Side-chain substitutions in a minibinder against a DUF4262 domain-containing protein

The site on this DUF4262 domain-containing protein posed a mixed chemical problem: a helical binder had to cover nonpolar side chains while also accommodating exposed backbone groups and charges of both signs. All structures were generated by a model, and the effects on binding were predicted by scoring those interfaces rather than measured.

Target sequence: MRDIDDFLRRQDQIIDTTGWAVTHVLPTDDDPDTTAPFAYTVGLTAHDYPELIAAGLPPEVAHSLLNDLARRVYDKAERFAHGQSISDLIAGYDAVIIDGPPTDELLPAMAINRYGRDQIRLQQMVRPDQKGRFPWDNGYSFDPHAQPLIAQL

Starting binder, 71 residues: MSKKQLKKFEKKIEKLAKKYGKSDSEETKQYIKRLLFILKEYKKNRKDKLIRLNLIQLYSNFKYFLKEKKK

Backbone model:
């Protein structure tokens, strides 16, 4: 117990000095074909804010979008509400923020390890399909498993 | 994951650590140290689901980091 806690504390100092880091969880060859990639922040919990998470996006896109949102929270003290639409994040589209708990499909294990499960809250940035529709809309065109959600609107 | 899949995964981590453990940037060495430390703790208590997921996600993030470094 004490040895692993000491080691993890030393290795996580990088997150403390930069404010947050984005962790990428990519499917492996051994995962089911329907396994969605996801990415999440580690660090915002220390500043009394949910970690930000995105699923079903190319890693480079998720990286850019999560860093943009995290900078708004950390540097600009911006707060996002559950159900809030964001029109200036993805060119040509609205995105929606939802609040929810970690799920089996979207488990931010490095954040949970750092802060404890009871301290972790999540906000997910939900992207629309190419016609601007969200998973809860009629006519949403993507496979529901391609963007698993932490909550329902 | 099956026991076979988990053992194959452990070998992937060990191979990666040998390749990058001594010759790369300080950041790369720190990632390798984290991977090896968590792998060692996982081996002591293989039933700890959270440690296993932490190891898997740390490995995934390291592979992403290596890919971005080559750009």

In the starting model, binder helix 2 lay against target I4, F7 and L8. Helix 3 ran past the target strand bearing T23 to V25 and the patch from L107 to N113. Each trial was made from, and compared with, the best design so far, called the template.

Trial 1 combined F37L and Y64Q and gave a far poorer predicted binder. Binder F37, in helix 2, had rested on target I4 and F7, and Y64, in helix 3, on target H24 and P59. No reliable pose emerged. Losing two aromatic rings probably removed useful packing, although their shares could not be separated.

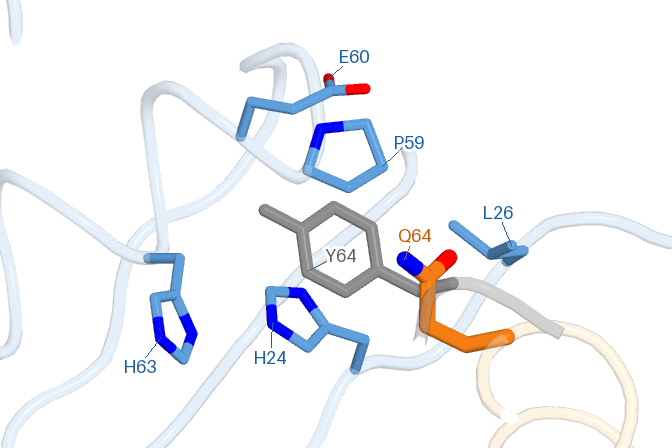
Y64Q near target H24, P59 and H63, with the old side chain gray, the new one orange and target residues blue. Here and below, any dashes link polar atoms that lie close in one sampled model; the text counts only contacts that most of the models share.

In trial 2, K12R, K33S and L50Y together were far inferior by the score. The two lysines had only grazed the target, whereas binder L50 had packed against target A109 and I112. A bulky tyrosine may have fitted that patch badly, but the binding mode was uncertain and no substitution was isolated.

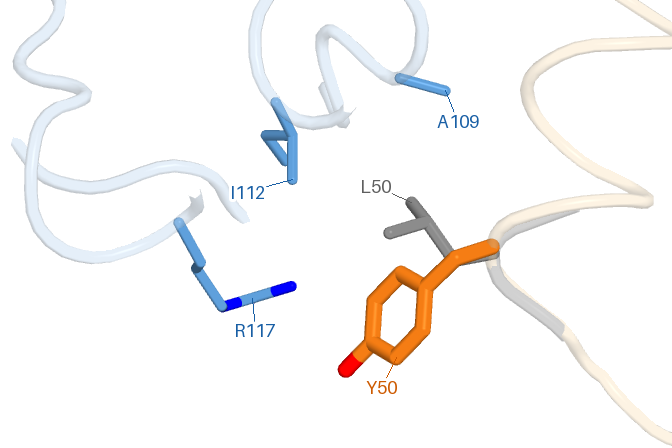
L50Y, laid onto the template's pose, with target A109, I112 and R117.

Trial 3 paired Q5E with Q57L, and the predicted binder was much poorer, with no dependable pose. Binder Q5 had been peripheral. Q57, in helix 3, had packed against target V25, Y40 and A109 and hydrogen-bonded to Y40 and the backbone of L107 and A109. Leucine's side chain cannot make those bonds, making it the likelier cause.

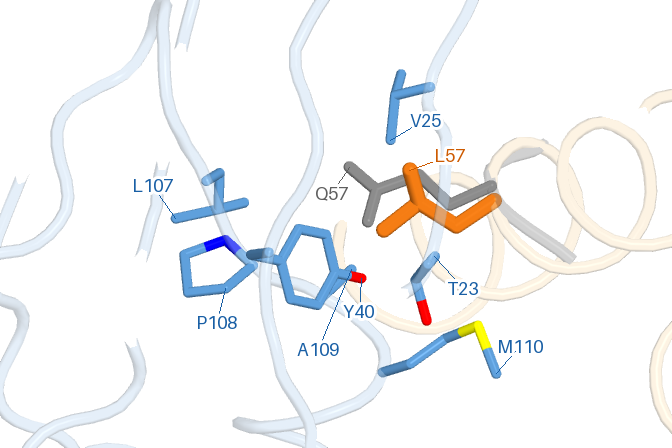
Q57L, laid onto the template's pose, with target V25, Y40, L107 and A109.

Trial 4 tested Q57E alone, which was also far inferior by the score and could not be placed confidently. Glutamate keeps glutamine's shape but replaces a hydrogen-bond donor with a negatively charged acceptor. This suggested that the target pocket required the neutral amide.

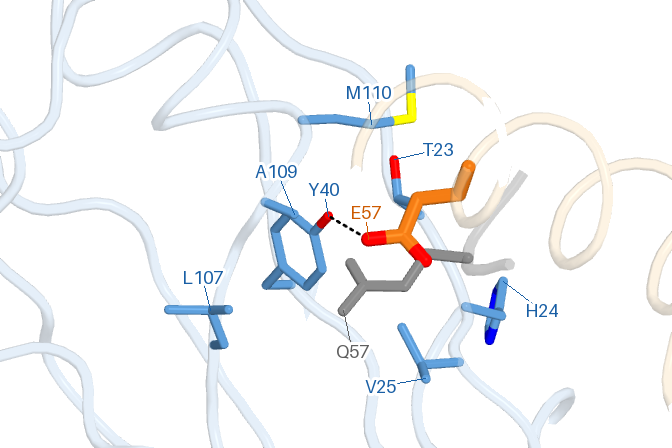
Q57E with target V25, Y40, L107 and A109.

L58A, in trial 5, produced a far poorer predicted binder. Binder L58, in helix 3, had leaned on target M110, and with alanine no convincing pose remained. A methyl group was probably too short to cover the methionine.

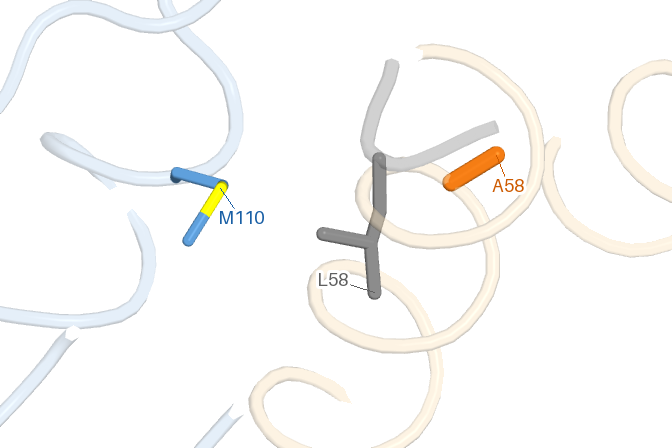
L58A with target M110.

Trial 6 introduced I56M, which was superior by the score and became the template. Neither side chain at this helix 3 position touched the target consistently, and binder E41 lost its packing on target I4. The contacts did not explain the gain.

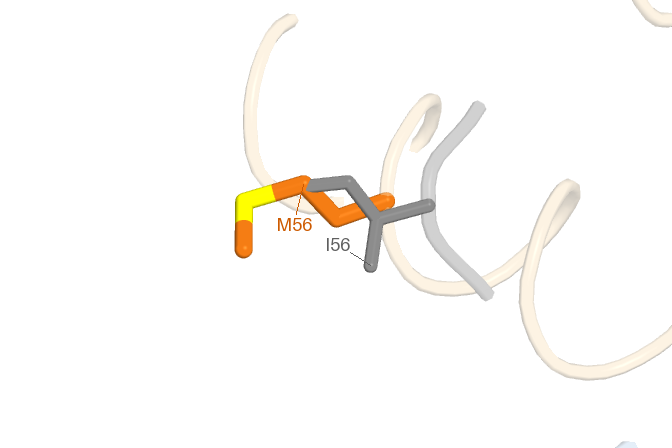
I56M, with no target residue close enough to be drawn.

With Y64F in trial 7, the design was a poorer predicted binder. Phenylalanine met target H24 and P59 just as tyrosine had, so the contacts left the cost of removing the hydroxyl unexplained.

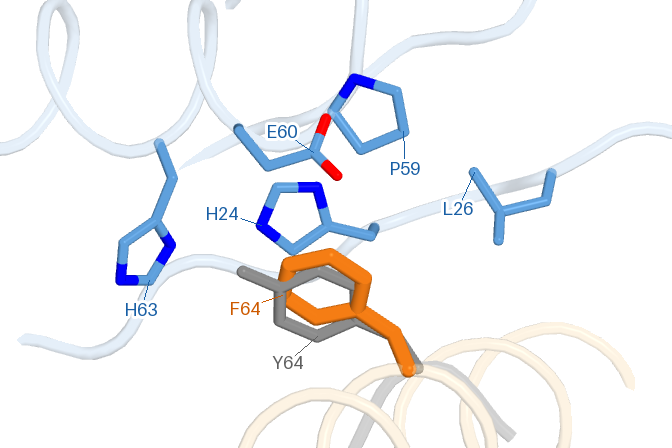
Y64F with target H24, P59 and H63.

Trial 8 combined K33E, N61T and Y64F, yielding a far better predicted binder, and all three were carried forward. Binder residue 33, in helix 2, stayed marginal, brushing target Q11 instead of F7. T61, in helix 3, retained asparagine's packing on target T23 and a hydrogen bond to the H24 backbone, though the backbone-to-backbone bond disappeared. F64 now reached target E60 and H63 as well as H24 and P59. Binder Q5 and N54 gained hydrogen bonds to target D30 and the A109 backbone, respectively, while S60 lost one to the L26 backbone. Since Y64F alone had been unfavorable, the gain presumably depended on one or both of its partners.

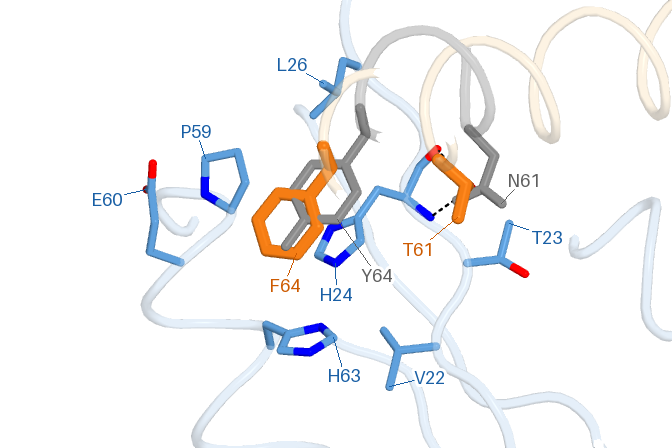
Y64F and N61T with target T23, H24, P59, E60 and H63.

In trial 9, F37Q with Q57N proved far inferior by the score, and the pose was unresolved. Glutamine put a polar group where binder F37 had covered target I4 and F7. Asparagine kept the amide at position 57 but, one carbon shorter, may not have reached target Y40 and the nearby backbone. Either change could have been responsible.

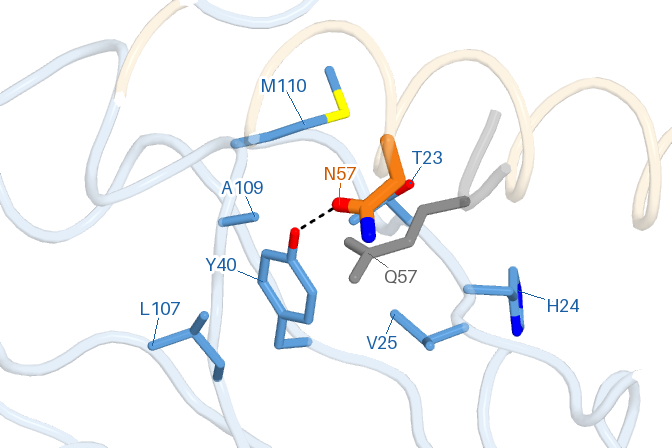
Q57N with target V25, Y40, L107 and A109.

Trial 10 brought together L58M, S60V and F64I and gave a much poorer predicted binder. The binder adopted a different pose, in which M58 had no regular contact in place of leucine's with target M110. V60, lacking serine's hydroxyl, left target H24 and L26 for L8, A109, M110 and N113, and I64 moved from the ring's site to target A109 and I112. These new nonpolar contacts apparently did not compensate for the original arrangement.

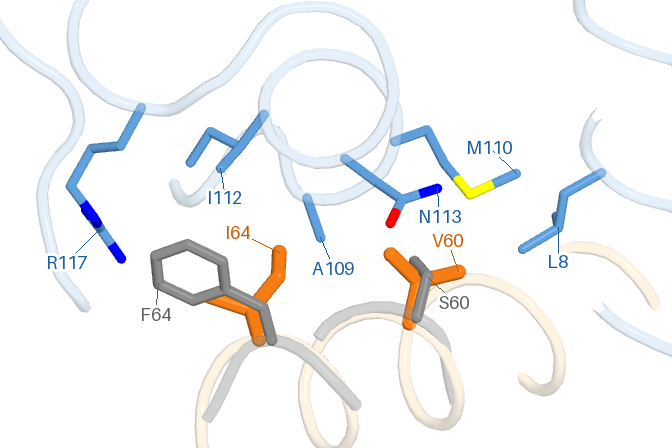
F64I and S60V, with the old binder laid onto the new pose, near target L8, A109, M110, I112 and N113.

L50V alone, in trial 11, was far inferior by the score. Valine lost leucine's packing on target A109 and I112 and merely skimmed R2. The hydrogen bonds from binder N54 and S60 to the target backbone also vanished, suggesting that leucine's reach helped seat helix 3.

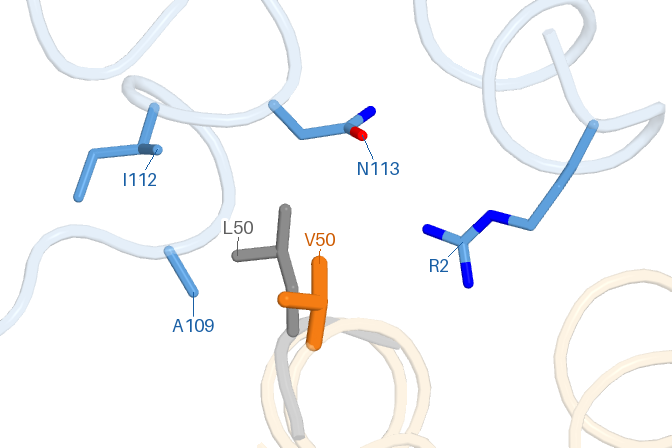
L50V with target R2, A109, I112 and N113.

Trial 12 made Q30V, T61V and F64I, and a far poorer predicted binder resulted, without a trustworthy pose. Binder Q30 had touched target I14. Valine resembles threonine but lacks a hydroxyl to offer the target H24 backbone, and isoleucine lacks the flat face that F64 had presented around target P59. The individual costs remained unknown.

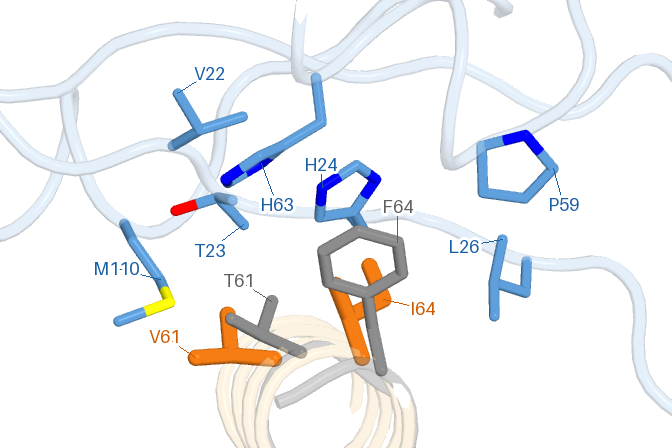
F64I and T61V, laid onto the template's pose, with target T23, H24, P59 and H63.

For trial 13, E33D and N45V were combined, and the design was far inferior by the score. Binder E33 and the loop residue N45 had made only glancing contact with target Q11 and M1, respectively, which did not explain why no firm pose was found. An effect on the binder's own fold was possible.

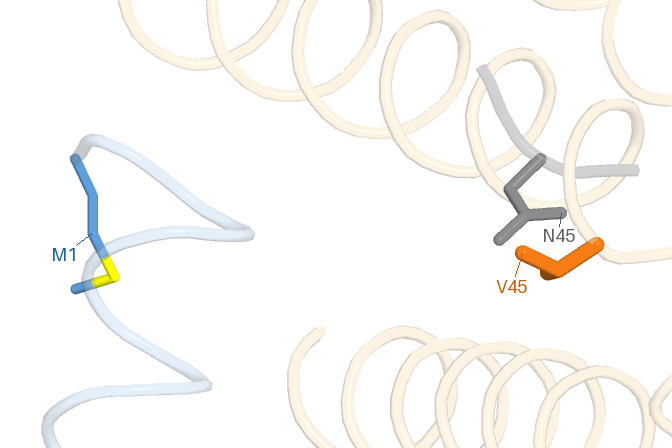
N45V with target M1.

Trial 14, with Q30D and R34A in helix 2, gave a better predicted binder and supplied the next template. Binder residue 30 exchanged packing on target I14 for light contact with F7, R9 and R10. A34 settled against target F7, giving up arginine's contact with Q11 and salt bridge with D12. Binder E27 gained a salt bridge with target R10, on which Y31 also packed, while the hydrogen bonds of binder Q5 and S60 to target D30 and H24 were lost. A more acidic helix plausibly suited the target's arginines, although neither substitution was tested alone.

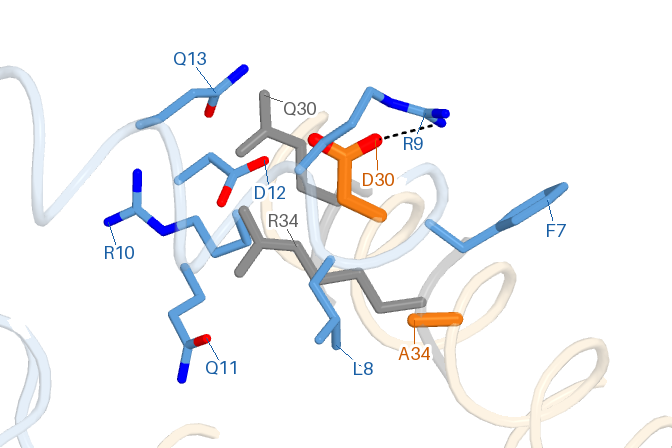
R34A and Q30D with target F7, R9, R10, Q11 and D12.

In trial 15, E41Q plus L53W was far inferior by the score. Binder Q41 lost glutamate's contact with target I4, and W53 touched only target L107, where leucine had also reached A109. The contacts of binder Y31 with target R10 and E33 with F7 disappeared, as did the E27 salt bridge. The large indole may have displaced the binder, but E41Q could also have contributed.

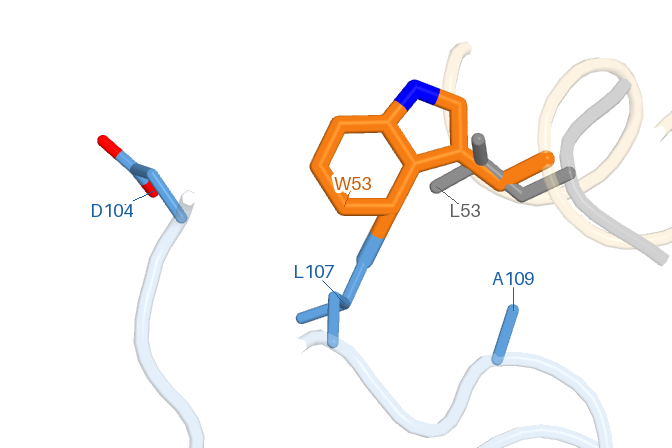
L53W with target D104, L107 and A109.

Trial 16 tested T61D, a far poorer predicted binder for which no pose was secure. Binder T61 had hydrogen-bonded to the target H24 backbone. Asparagine and threonine, both neutral donors, had been accommodated here, so a charged carboxylate unable to donate was probably mismatched to the strand.

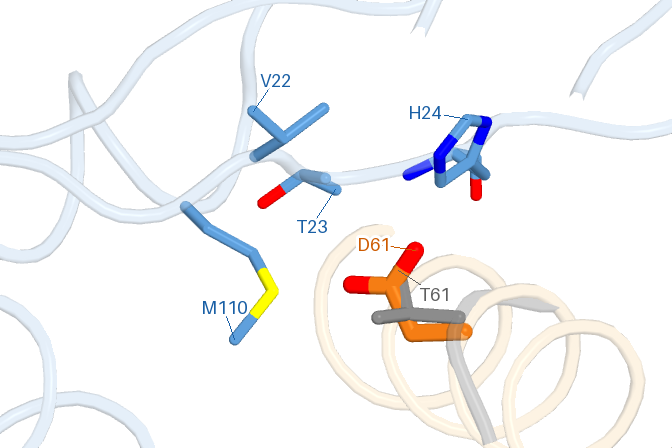
T61D, laid onto the template's pose, with target V22, T23, H24 and M110.

Trial 17 paired I51A with L58V and was inferior by the score. Binder position 51 had no lasting target contact either way, and V58 still met target M110. Binder D30 gained hydrogen bonds to the backbone of target R9 and R10, but A34 and F37 lost packing on target F7 and I4, respectively. The smaller side chains may have subtly shifted the helices.

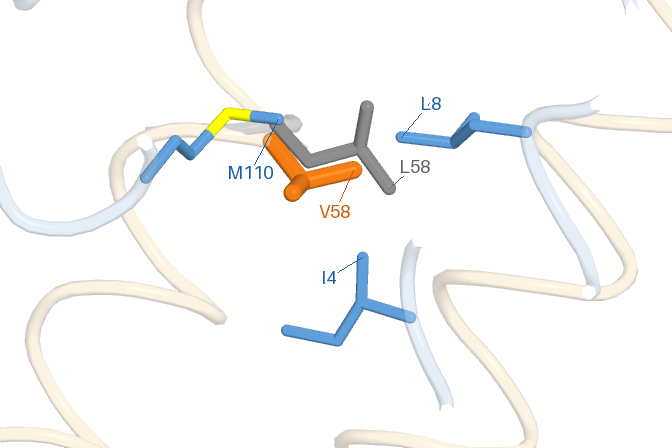
L58V with target I4, L8 and M110.

The best design overall was that of trial 14, carrying Q30D, K33E, R34A, I56M, N61T and Y64F. It had a confidently modelled interface and was a far better predicted binder than the starting design.

Final sequence: MSKKQLKKFEKKIEKLAKKYGKSDSEETKDYIEALLFILKEYKKNRKDKLIRLNLMQLYSTFKFFLKEKKK

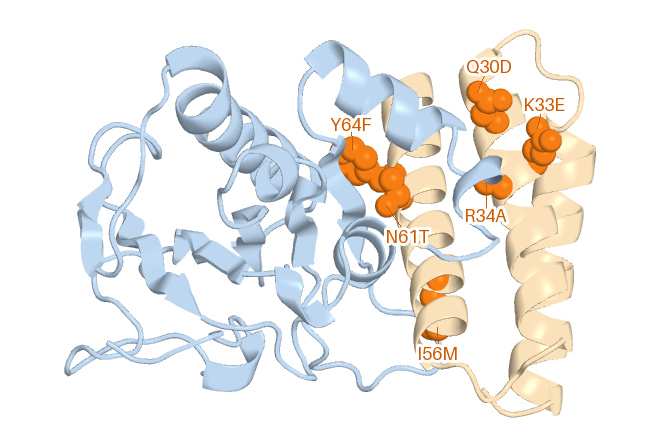
The final complex, with the target pale blue, the binder pale orange and side chains differing from the start as orange spheres.

Overall, the predictions favored an interface carried by helix 3. Single substitutions supported glutamine at binder position 57, bonding to target Y40 and the L107 and A109 backbone, leucines at 50 and 58 against the target's A109, I112 and M110, and a neutral hydrogen-bond donor at 61 beside target H24. Combined substitutions suggested, less directly, keeping aromatic rings at 37 and 64, leucine at 53 and serine at 60. On helix 2, the favored design placed alanine at 34 against target F7 and acidic residues near target R9 and R10. The predictions argued against carboxylates at 57 or 61 and shorter side chains at 50 or 58 and, more tentatively, against bulky aromatics at 50 or 53 and nonpolar replacements for the groups that bonded to the target backbone.